Designing a nanobody against a clostridial nucleotidyltransferase domain

The target is a polymerase beta nucleotidyltransferase domain-containing protein from Clostridia, or possibly one domain of it. The site is a mostly helical surface, bordered by loops, that mixes charged and hydrophobic side chains.

Target sequence: MVMPVDISHYVLGHRERVKNEDQKREKFLAEAIYKAKQIAGELPRVFPGVEVYLFGSLTTEFYELTSDIDLAIKGLREEDYFKALKIAEEIGAPISVDLVQVEYAQETLQKNIEREGVKL

Starting binder, a 121-residue nanobody: EVQLVESGGGLVQPGGSLRLSCAASGFHFFLEFMSWVRQAPGKGLEWVATIGSFSLYTDYVDSVKGRFTISRDNAKKSLYLQMNSLRAEDTAVYYCAKSYIEDFELHIDYRGQGTLVTVSS

This is the structural model for those sequences.
């Protein structure tokens, strides 16, 4: 549930200055995760029944400023892949998005998604 | 469903300390920026502090810097606010809040029911 109170004027009414590299990395992570959630909201609206997972470095403390948003999707028809990717890329910009169909991924990657993936 | 349950509030004298806790469930806690906000009687919400997913980012409203410390335990899905050197103006209902960054601005999408802190002699 989104809180109805307007708090947009607190602390960050202008761009916050990041004083060190660790703070820059963590703010990048926050924006990347927000975009990932927007993608995970939109894709099921366009392709009913799909499930979207976040995996890869963004789910760990070892992410980089150049990290992609690594998403896995279940239940997407193979012929819809490029349409789904385009939607994800538009929402994720300027952060790069990698979209993997779980059903067609290599076995090692499937196992990694099953182990480390976070359903959004 | 997202749930945020605050505890640890109470009555304390000026100069005293309290530690607030927040138990989170219904979302992937470790992915989220978390915040404390407060509402003094008859006033609007005021942002107090924010902590990033891995505790590398912290920031505080100027009036509490040096007195309050935000922290988190991702394994326990818990957020904390250590409040020292409390003043009468810190009297408020304190809320745990799920936050996100959009275009380098902090936004809040959920908050709990709050815990009352009263600082009075």
């Amino acid at each position: 549930m989104v809180m109805p109170v307007d708090i947009s004027h607190y602390v960050l009414g202008h761009r916050e200055r990041v004083k060190n590299e660790d703070q820059k990395r963590e703010k990048f992570l926050a924006e990347a995760i927000y975009k990932a959630k927007q993608i995970a909201g939109e894709l099921p609206r366009v392709f009913p029944g799909v499930e979207v997972y976040l995996f890869g470095s963004l789910t760990t403390e070892f992410y980089e400023l150049t990290s992609d948003i690594d998403l896995a999707i279940k239940g997407l028809r193979e012929e819809d892949y490029f349409k789904a990717l385009k939607i994800a890329e538009e929402i994720g910009a300027p952060i790069s998005v990698d979209l993997v169909q779980v059903e067609y991924a290599q076995e090692t990657l499937q196992k990694n998604i099953e182990r480390e993936g976070v359903k959004l | 469903e997202v749930q945020l349950v605050e505890s640890g509030g109470g009555l304390v004298q000026p100069g005293g300390s309290l530690r607030l806790s927040c138990a989170a469930s219904g979302f992937h806690f470790f992915l989220e920026f978390m915040s404390w906000v407060r509402q003094a009687p008859g006033k609007g919400l005021e942002w107090v502090a924010t902590i990033g997913s891995f505790s590398l980012y912290t920031d505080y409203v100027d009036s509490v810097k040096g007195r309050f410390t935000i922290s988190r335990d991702n394994a326990k899905k818990s957020l904390y606010l250590q409040m020292n050197s409390l003043r009468a103006e810190d009297t408020a209902v304190y809320y745990c809040a799920k936050s996100y960054i959009e275009d380098f601005e902090l936004h809040i999408d959920y908050r709990g029911q709050g815990t009352l802190v009263t600082v009075s002699s």

Every structure and outcome here is a computed prediction, with no laboratory measurement behind it. Residues are numbered sequentially along each chain, not by an antibody scheme. Each candidate is built on the current lead and compared with it.

1. In the binder's CDR3, F104 grazes target E16, K27 and E31, while I108 rests on target I7. What is the verdict on F104G/I108M: tighter, looser or the same? Result: Predicted tighter, and this becomes the current lead. The pose shifts, the G104 backbone hydrogen-bonds to target E31, and M108 meets target V5. Shedding an underused ring may let the loop settle against the helix, though either replacement could be responsible.

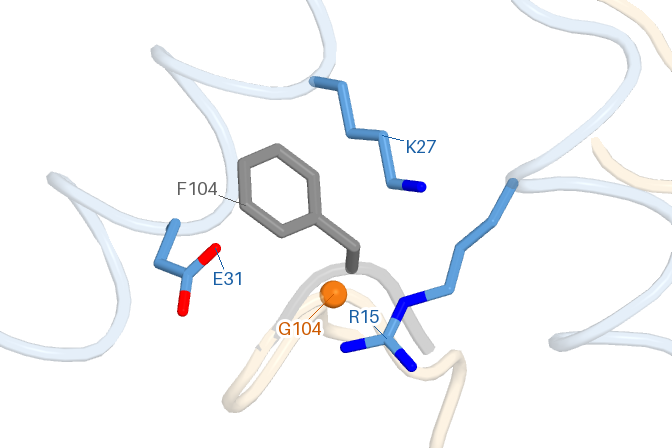
F104G, with the old side chain gray, the new residue orange and target R15, K27 and E31 blue. Each close-up shows one of several predicted models, with close polar atoms joined by dashes; some don't hold up in repeat predictions, and the text doesn't count them.

2. L31 in CDR1 nestles against target I33, L54 and V118, and L56 in CDR2 lies on target D22 and E26. Which should bind more strongly, L31N/L56W or the current lead? Result: The current lead is predicted to be far stronger. The candidate has no reliable pose. Polar asparagine may suit the hydrophobic patch poorly, or tryptophan may be too bulky.

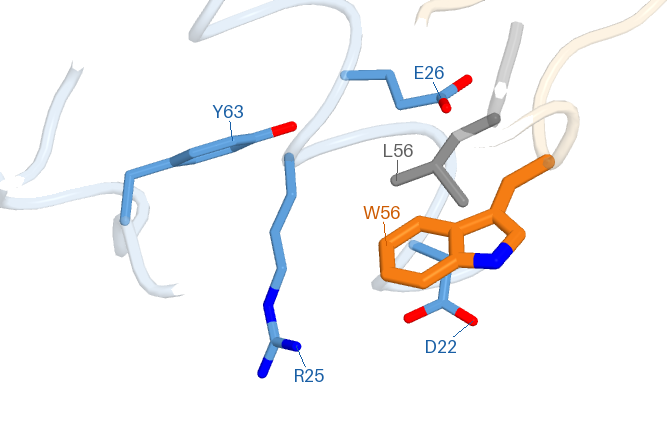
L56W beside target D22, R25, E26 and Y63.

3. In CDR3, I101 contacts target K27, A30 and E31, while Y110 brushes target M1. Tighter or looser after I101Y/Y110L? Result: Predicted looser. Y101 keeps the same neighbours in a shifted pose, and L110 makes no lasting contact. These contacts do not clearly explain the decline.

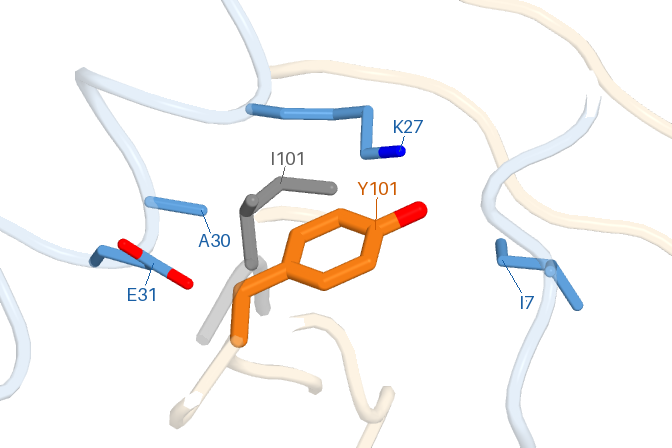
I101Y beside target I7, K27, A30 and E31.

4. E32 in CDR1 forms a salt bridge with target K37, and E102 in CDR3 leans on target Y34. Does E32D/E102L favour or disfavour complex formation? Result: Formation is favoured in the prediction, and both replacements carry forward. D32 keeps the bridge, L102 stays on target Y34, and binder F33 regains a contact with target K27. Leucine plausibly suits the aromatic ring better than a carboxylate does, although the shorter aspartate may also help.

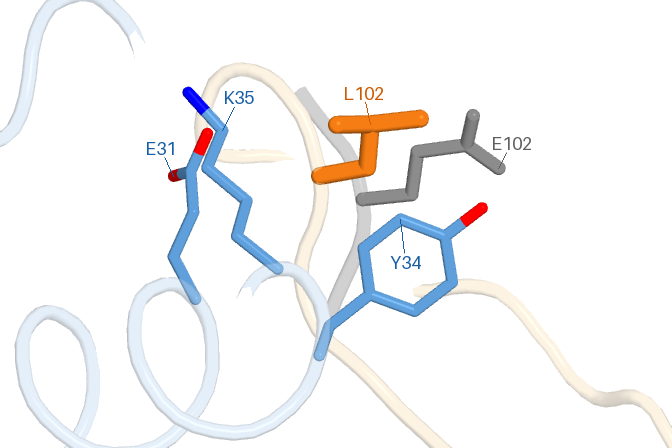
E102L beside target E31, Y34 and K35.

5. H28 in CDR1 touches target V118 and hydrogen-bonds to the target K119 backbone. Binder L31 sits on target I33 and L54, and the backbone of CDR2's S53 bonds to target E26. What do you predict for complex formation with H28N/L31Y/S53Y? Result: It is predicted to be strongly disfavoured. No dependable pose emerges, perhaps because two new aromatic rings crowd the interface.

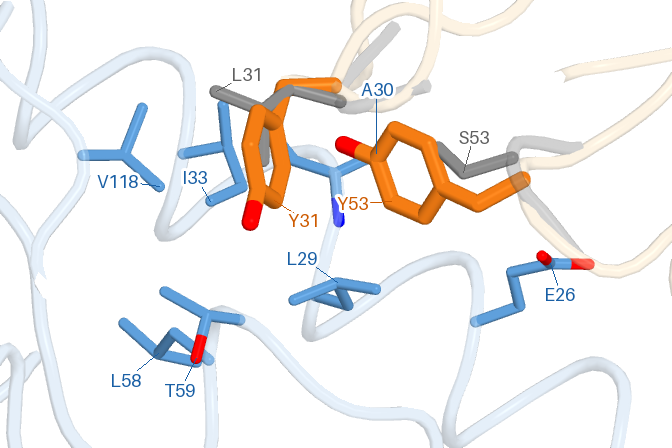
L31Y/S53Y laid onto the earlier pose, with target E26, L29, A30, I33, L58, T59 and V118.

6. T58 in CDR2 makes a backbone hydrogen bond to target Q23, and Y100 in CDR3 lies against target Y34. If you try T58N/Y100L, what do you anticipate? Result: A large decline in predicted binding. L100 still reaches target Y34, but N58 only skims target Q23, and binder I101 slips off target A30 and E31. Losing the tyrosine pairing may unsettle CDR3.

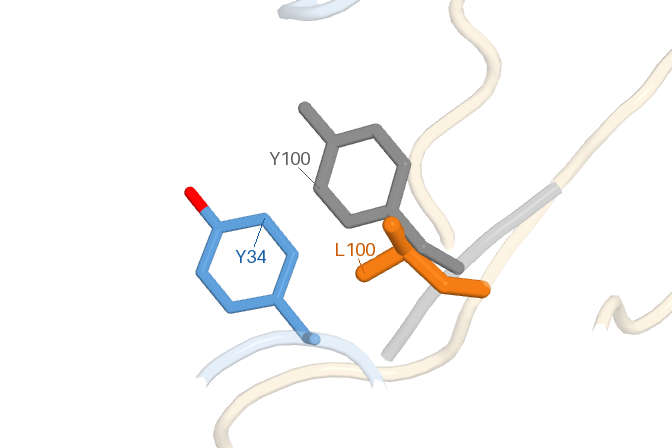
Y100L beside target Y34, with the old binder laid onto the new pose.

7. In CDR2, G52 just reaches target E26. F54 bonds to that glutamate through its backbone and rests against target L29, T60, E61 and Y63. Is the verdict on G52R/F54A tighter, looser or the same? Result: Predicted far looser, with no trustworthy pose. Alanine probably leaves that surface uncovered, and arginine may not fit where glycine sits.

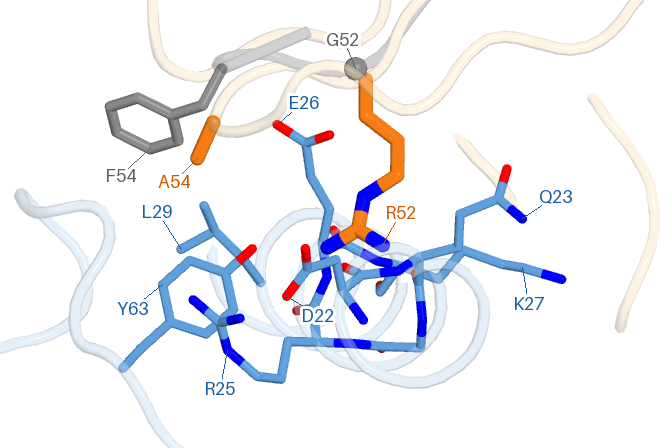
G52R/F54A laid onto the earlier pose, with target D22 through K27, L29 and Y63.

8. F33 in CDR1 covers target E26, K27 and A30. Binder F54 fills the patch around target L29 and Y63, and binder Y100 meets target Y34. Which ranks higher, F33Y/F54L/Y100H or the current lead? Result: The current lead, by a wide predicted margin. Y33 adds hydrogen bonds to the target backbone and H100 stays on target Y34, but L54 on the binder retains only target E26. The abandoned patch may outweigh the new bonds, though no replacement is tested alone.

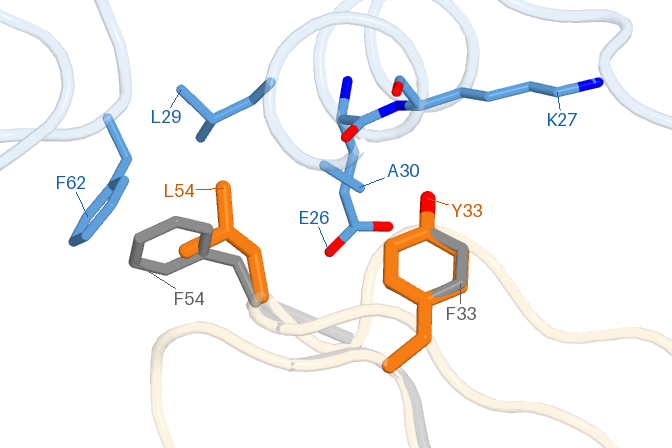
F33Y/F54L beside target E26, K27, L29, A30 and F62, with the old binder laid onto the new pose.

9. Binder S53 and D103 make backbone hydrogen bonds to target E26 and E31 respectively, with D103 close to E31's like charge. Tighter or looser after S53G/D103S? Result: Neither, really, in the prediction, so the current lead stays. Both bonds survive, which suggests that neither original side chain is essential. Removing the like charge brings no evident gain in this pairing.

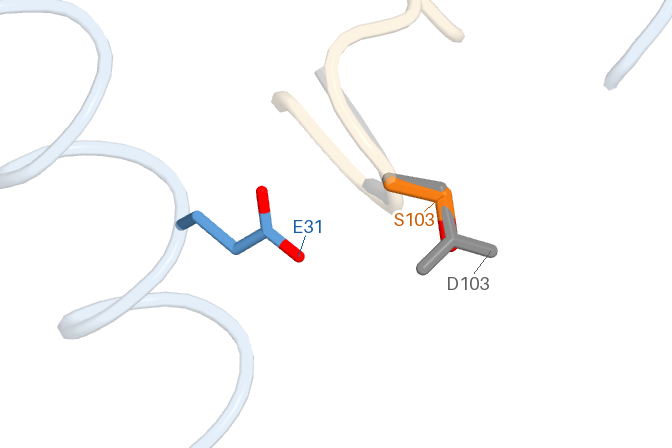
D103S beside target E31, with the old binder laid onto the new pose.

10. Binder H28 contacts target V118 and K119, S53 offers target E26 a backbone bond, and F54 spans target L29 and the T60 to Y63 loop. Is complex formation favoured or disfavoured by H28Q/S53M/F54R? Result: Predicted to be favoured, making this the current lead. Q28 keeps the bond to target K119, and M53 spreads over target E26, L29 and A30. R54 still lies against target L29 and Y63 while hydrogen-bonding to the backbone of target L58 and T60. The added packing and polar contacts may both contribute.

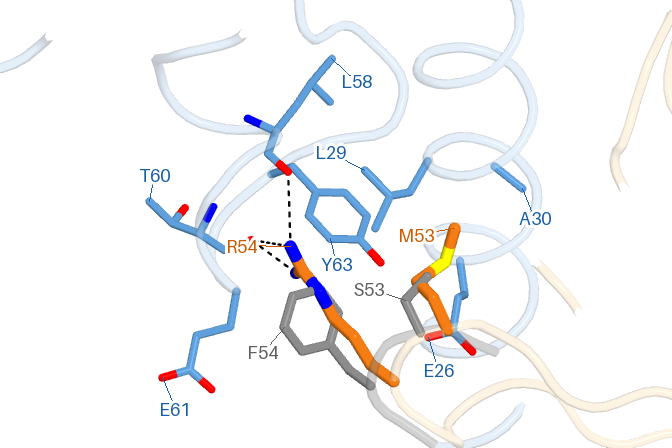
S53M/F54R beside target E26, L29, A30, L58, T60, E61 and Y63.

11. Binder Y100 rests on target Y34, and I101 on target A30 and E31. What do you predict for complex formation with Y100A/I101L? Result: It is predicted to be strongly disfavoured. A100 has no stable partner, L101 moves to target K27, and binder D103 loses its bond to target E31. The original pair probably helps hold CDR3 along the helix.

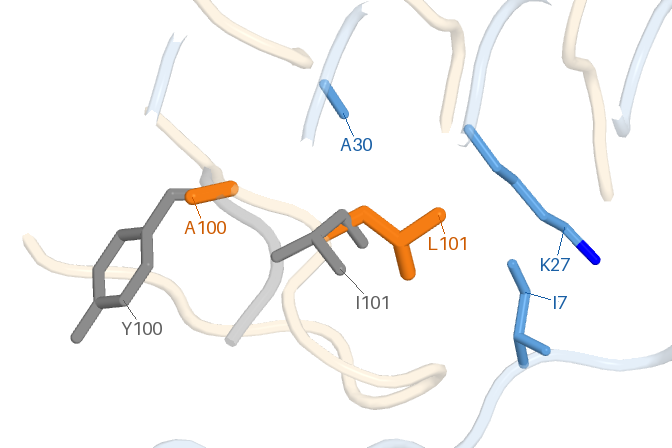
Y100A/I101L beside target I7, K27 and A30, with the old binder laid onto the new pose.

12. Binder R54 bonds to the backbone of target L58 and T60, while binder T58 lightly touches target K19 and Q23. What would you expect from R54K/T58I? Result: Essentially no change in predicted binding, and the current lead stays. K54 keeps target E26, L29 and T60 but loses L58 and Y63, while I58 gains a backbone bond to target Q23. Lysine's long, positive side chain seems a workable substitute, unless I58 offsets a loss.

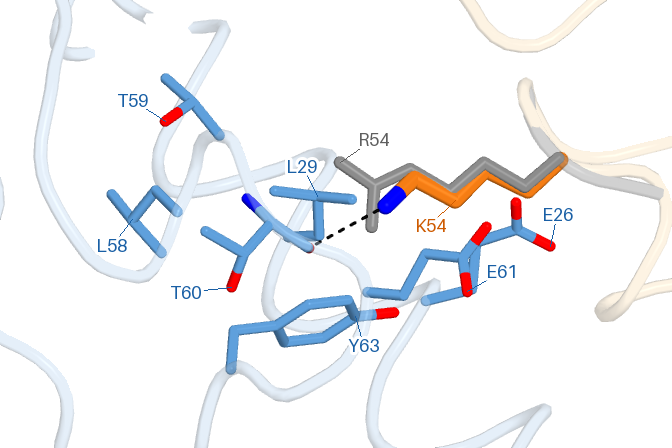
R54K beside target E26, L29, L58, T59, T60, E61 and Y63.

13. Binder L31 presses against target I33 and K37, and S55 in CDR2 grazes target E26. What is your verdict on L31K/S55I? Result: Predicted far looser, with no convincing pose. Lysine would bring a positive charge beside target K37 and hydrophobic I33, a likely mismatch, though I55 may share the blame.

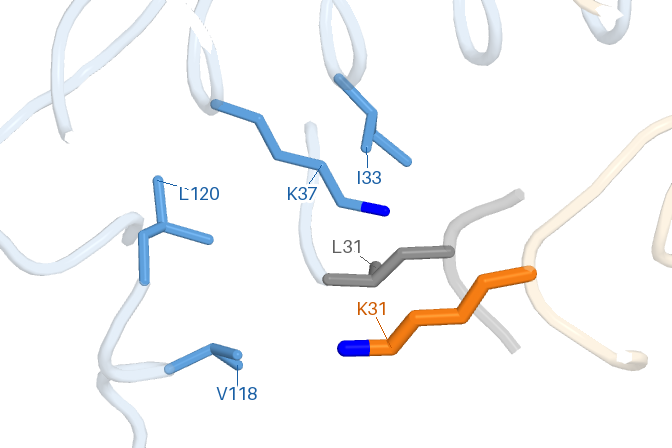
L31K beside target I33, K37, V118 and L120.

14. Binder F33 lies across target E26, K27 and A30, with S55 at the edge of target E26. Which should bind more strongly, F33I/S55D or the current lead? Result: The current lead is predicted to be stronger. I33 scarcely reaches target A30, D55 holds no contact, and binder R54 loses its backbone bond to target E26. Isoleucine probably covers the helix less well, and that glutamate may repel aspartate.

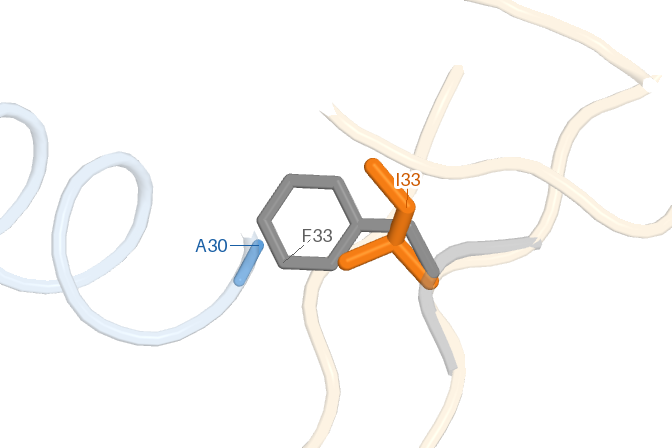
F33I beside target A30, with the old binder laid onto the new pose.

15. Binder M53 covers target E26, L29 and A30, and D103 bonds through its backbone to target E31. Tighter or looser after M53P/D103N? Result: Predicted far looser. N103 keeps its bond, but P53 misses target A30, and binder R54 and G104 lose bonds to target L58 and K27 respectively. Since serine appears tolerated at binder position 103, proline distorting CDR2 is the likelier cause.

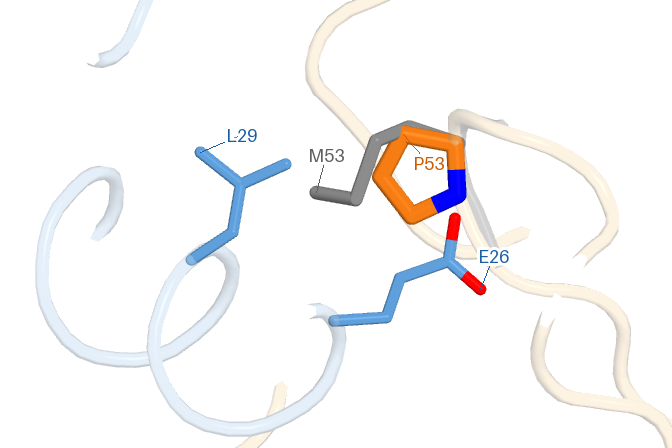
M53P beside target E26 and L29, with the old binder laid onto the new pose.

The best design is candidate 10, which carries H28Q/E32D/S53M/F54R/E102L/F104G/I108M. It ranks far above the start, and its predicted interface is moderately confident.

Final sequence: EVQLVESGGGLVQPGGSLRLSCAASGFQFFLDFMSWVRQAPGKGLEWVATIGMRSLYTDYVDSVKGRFTISRDNAKKSLYLQMNSLRAEDTAVYYCAKSYILDGELHMDYRGQGTLVTVSS

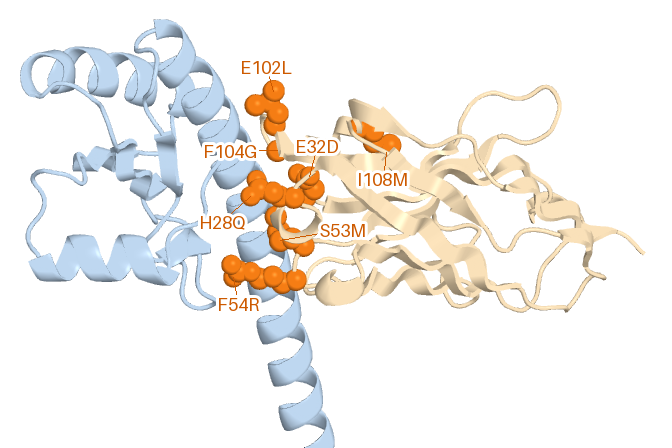
The final complex, with the target pale blue, the binder pale orange and side chains that differ from the start as orange spheres.

What does this target want from a binder? The replacements come in groups, so each positional preference is an inference. In CDR1, the predictions favour leucine at 31 against target I33, an acid at 32 for target K37, and phenylalanine at 33 across the helix. In CDR2, they favour methionine at 53 and arginine or lysine at 54 to reach the backbone around target T60, while binder L56 and Y57 hold target E26. In CDR3, they favour Y100 and L102 against target Y34, isoleucine at 101, and glycine at 104 beside target E31.

The predictions disfavour candidates with polar or bulky residues at binder position 31, tyrosine or proline at 53, alanine or leucine at 54, or any of the tested replacements for F33, Y100 and I101.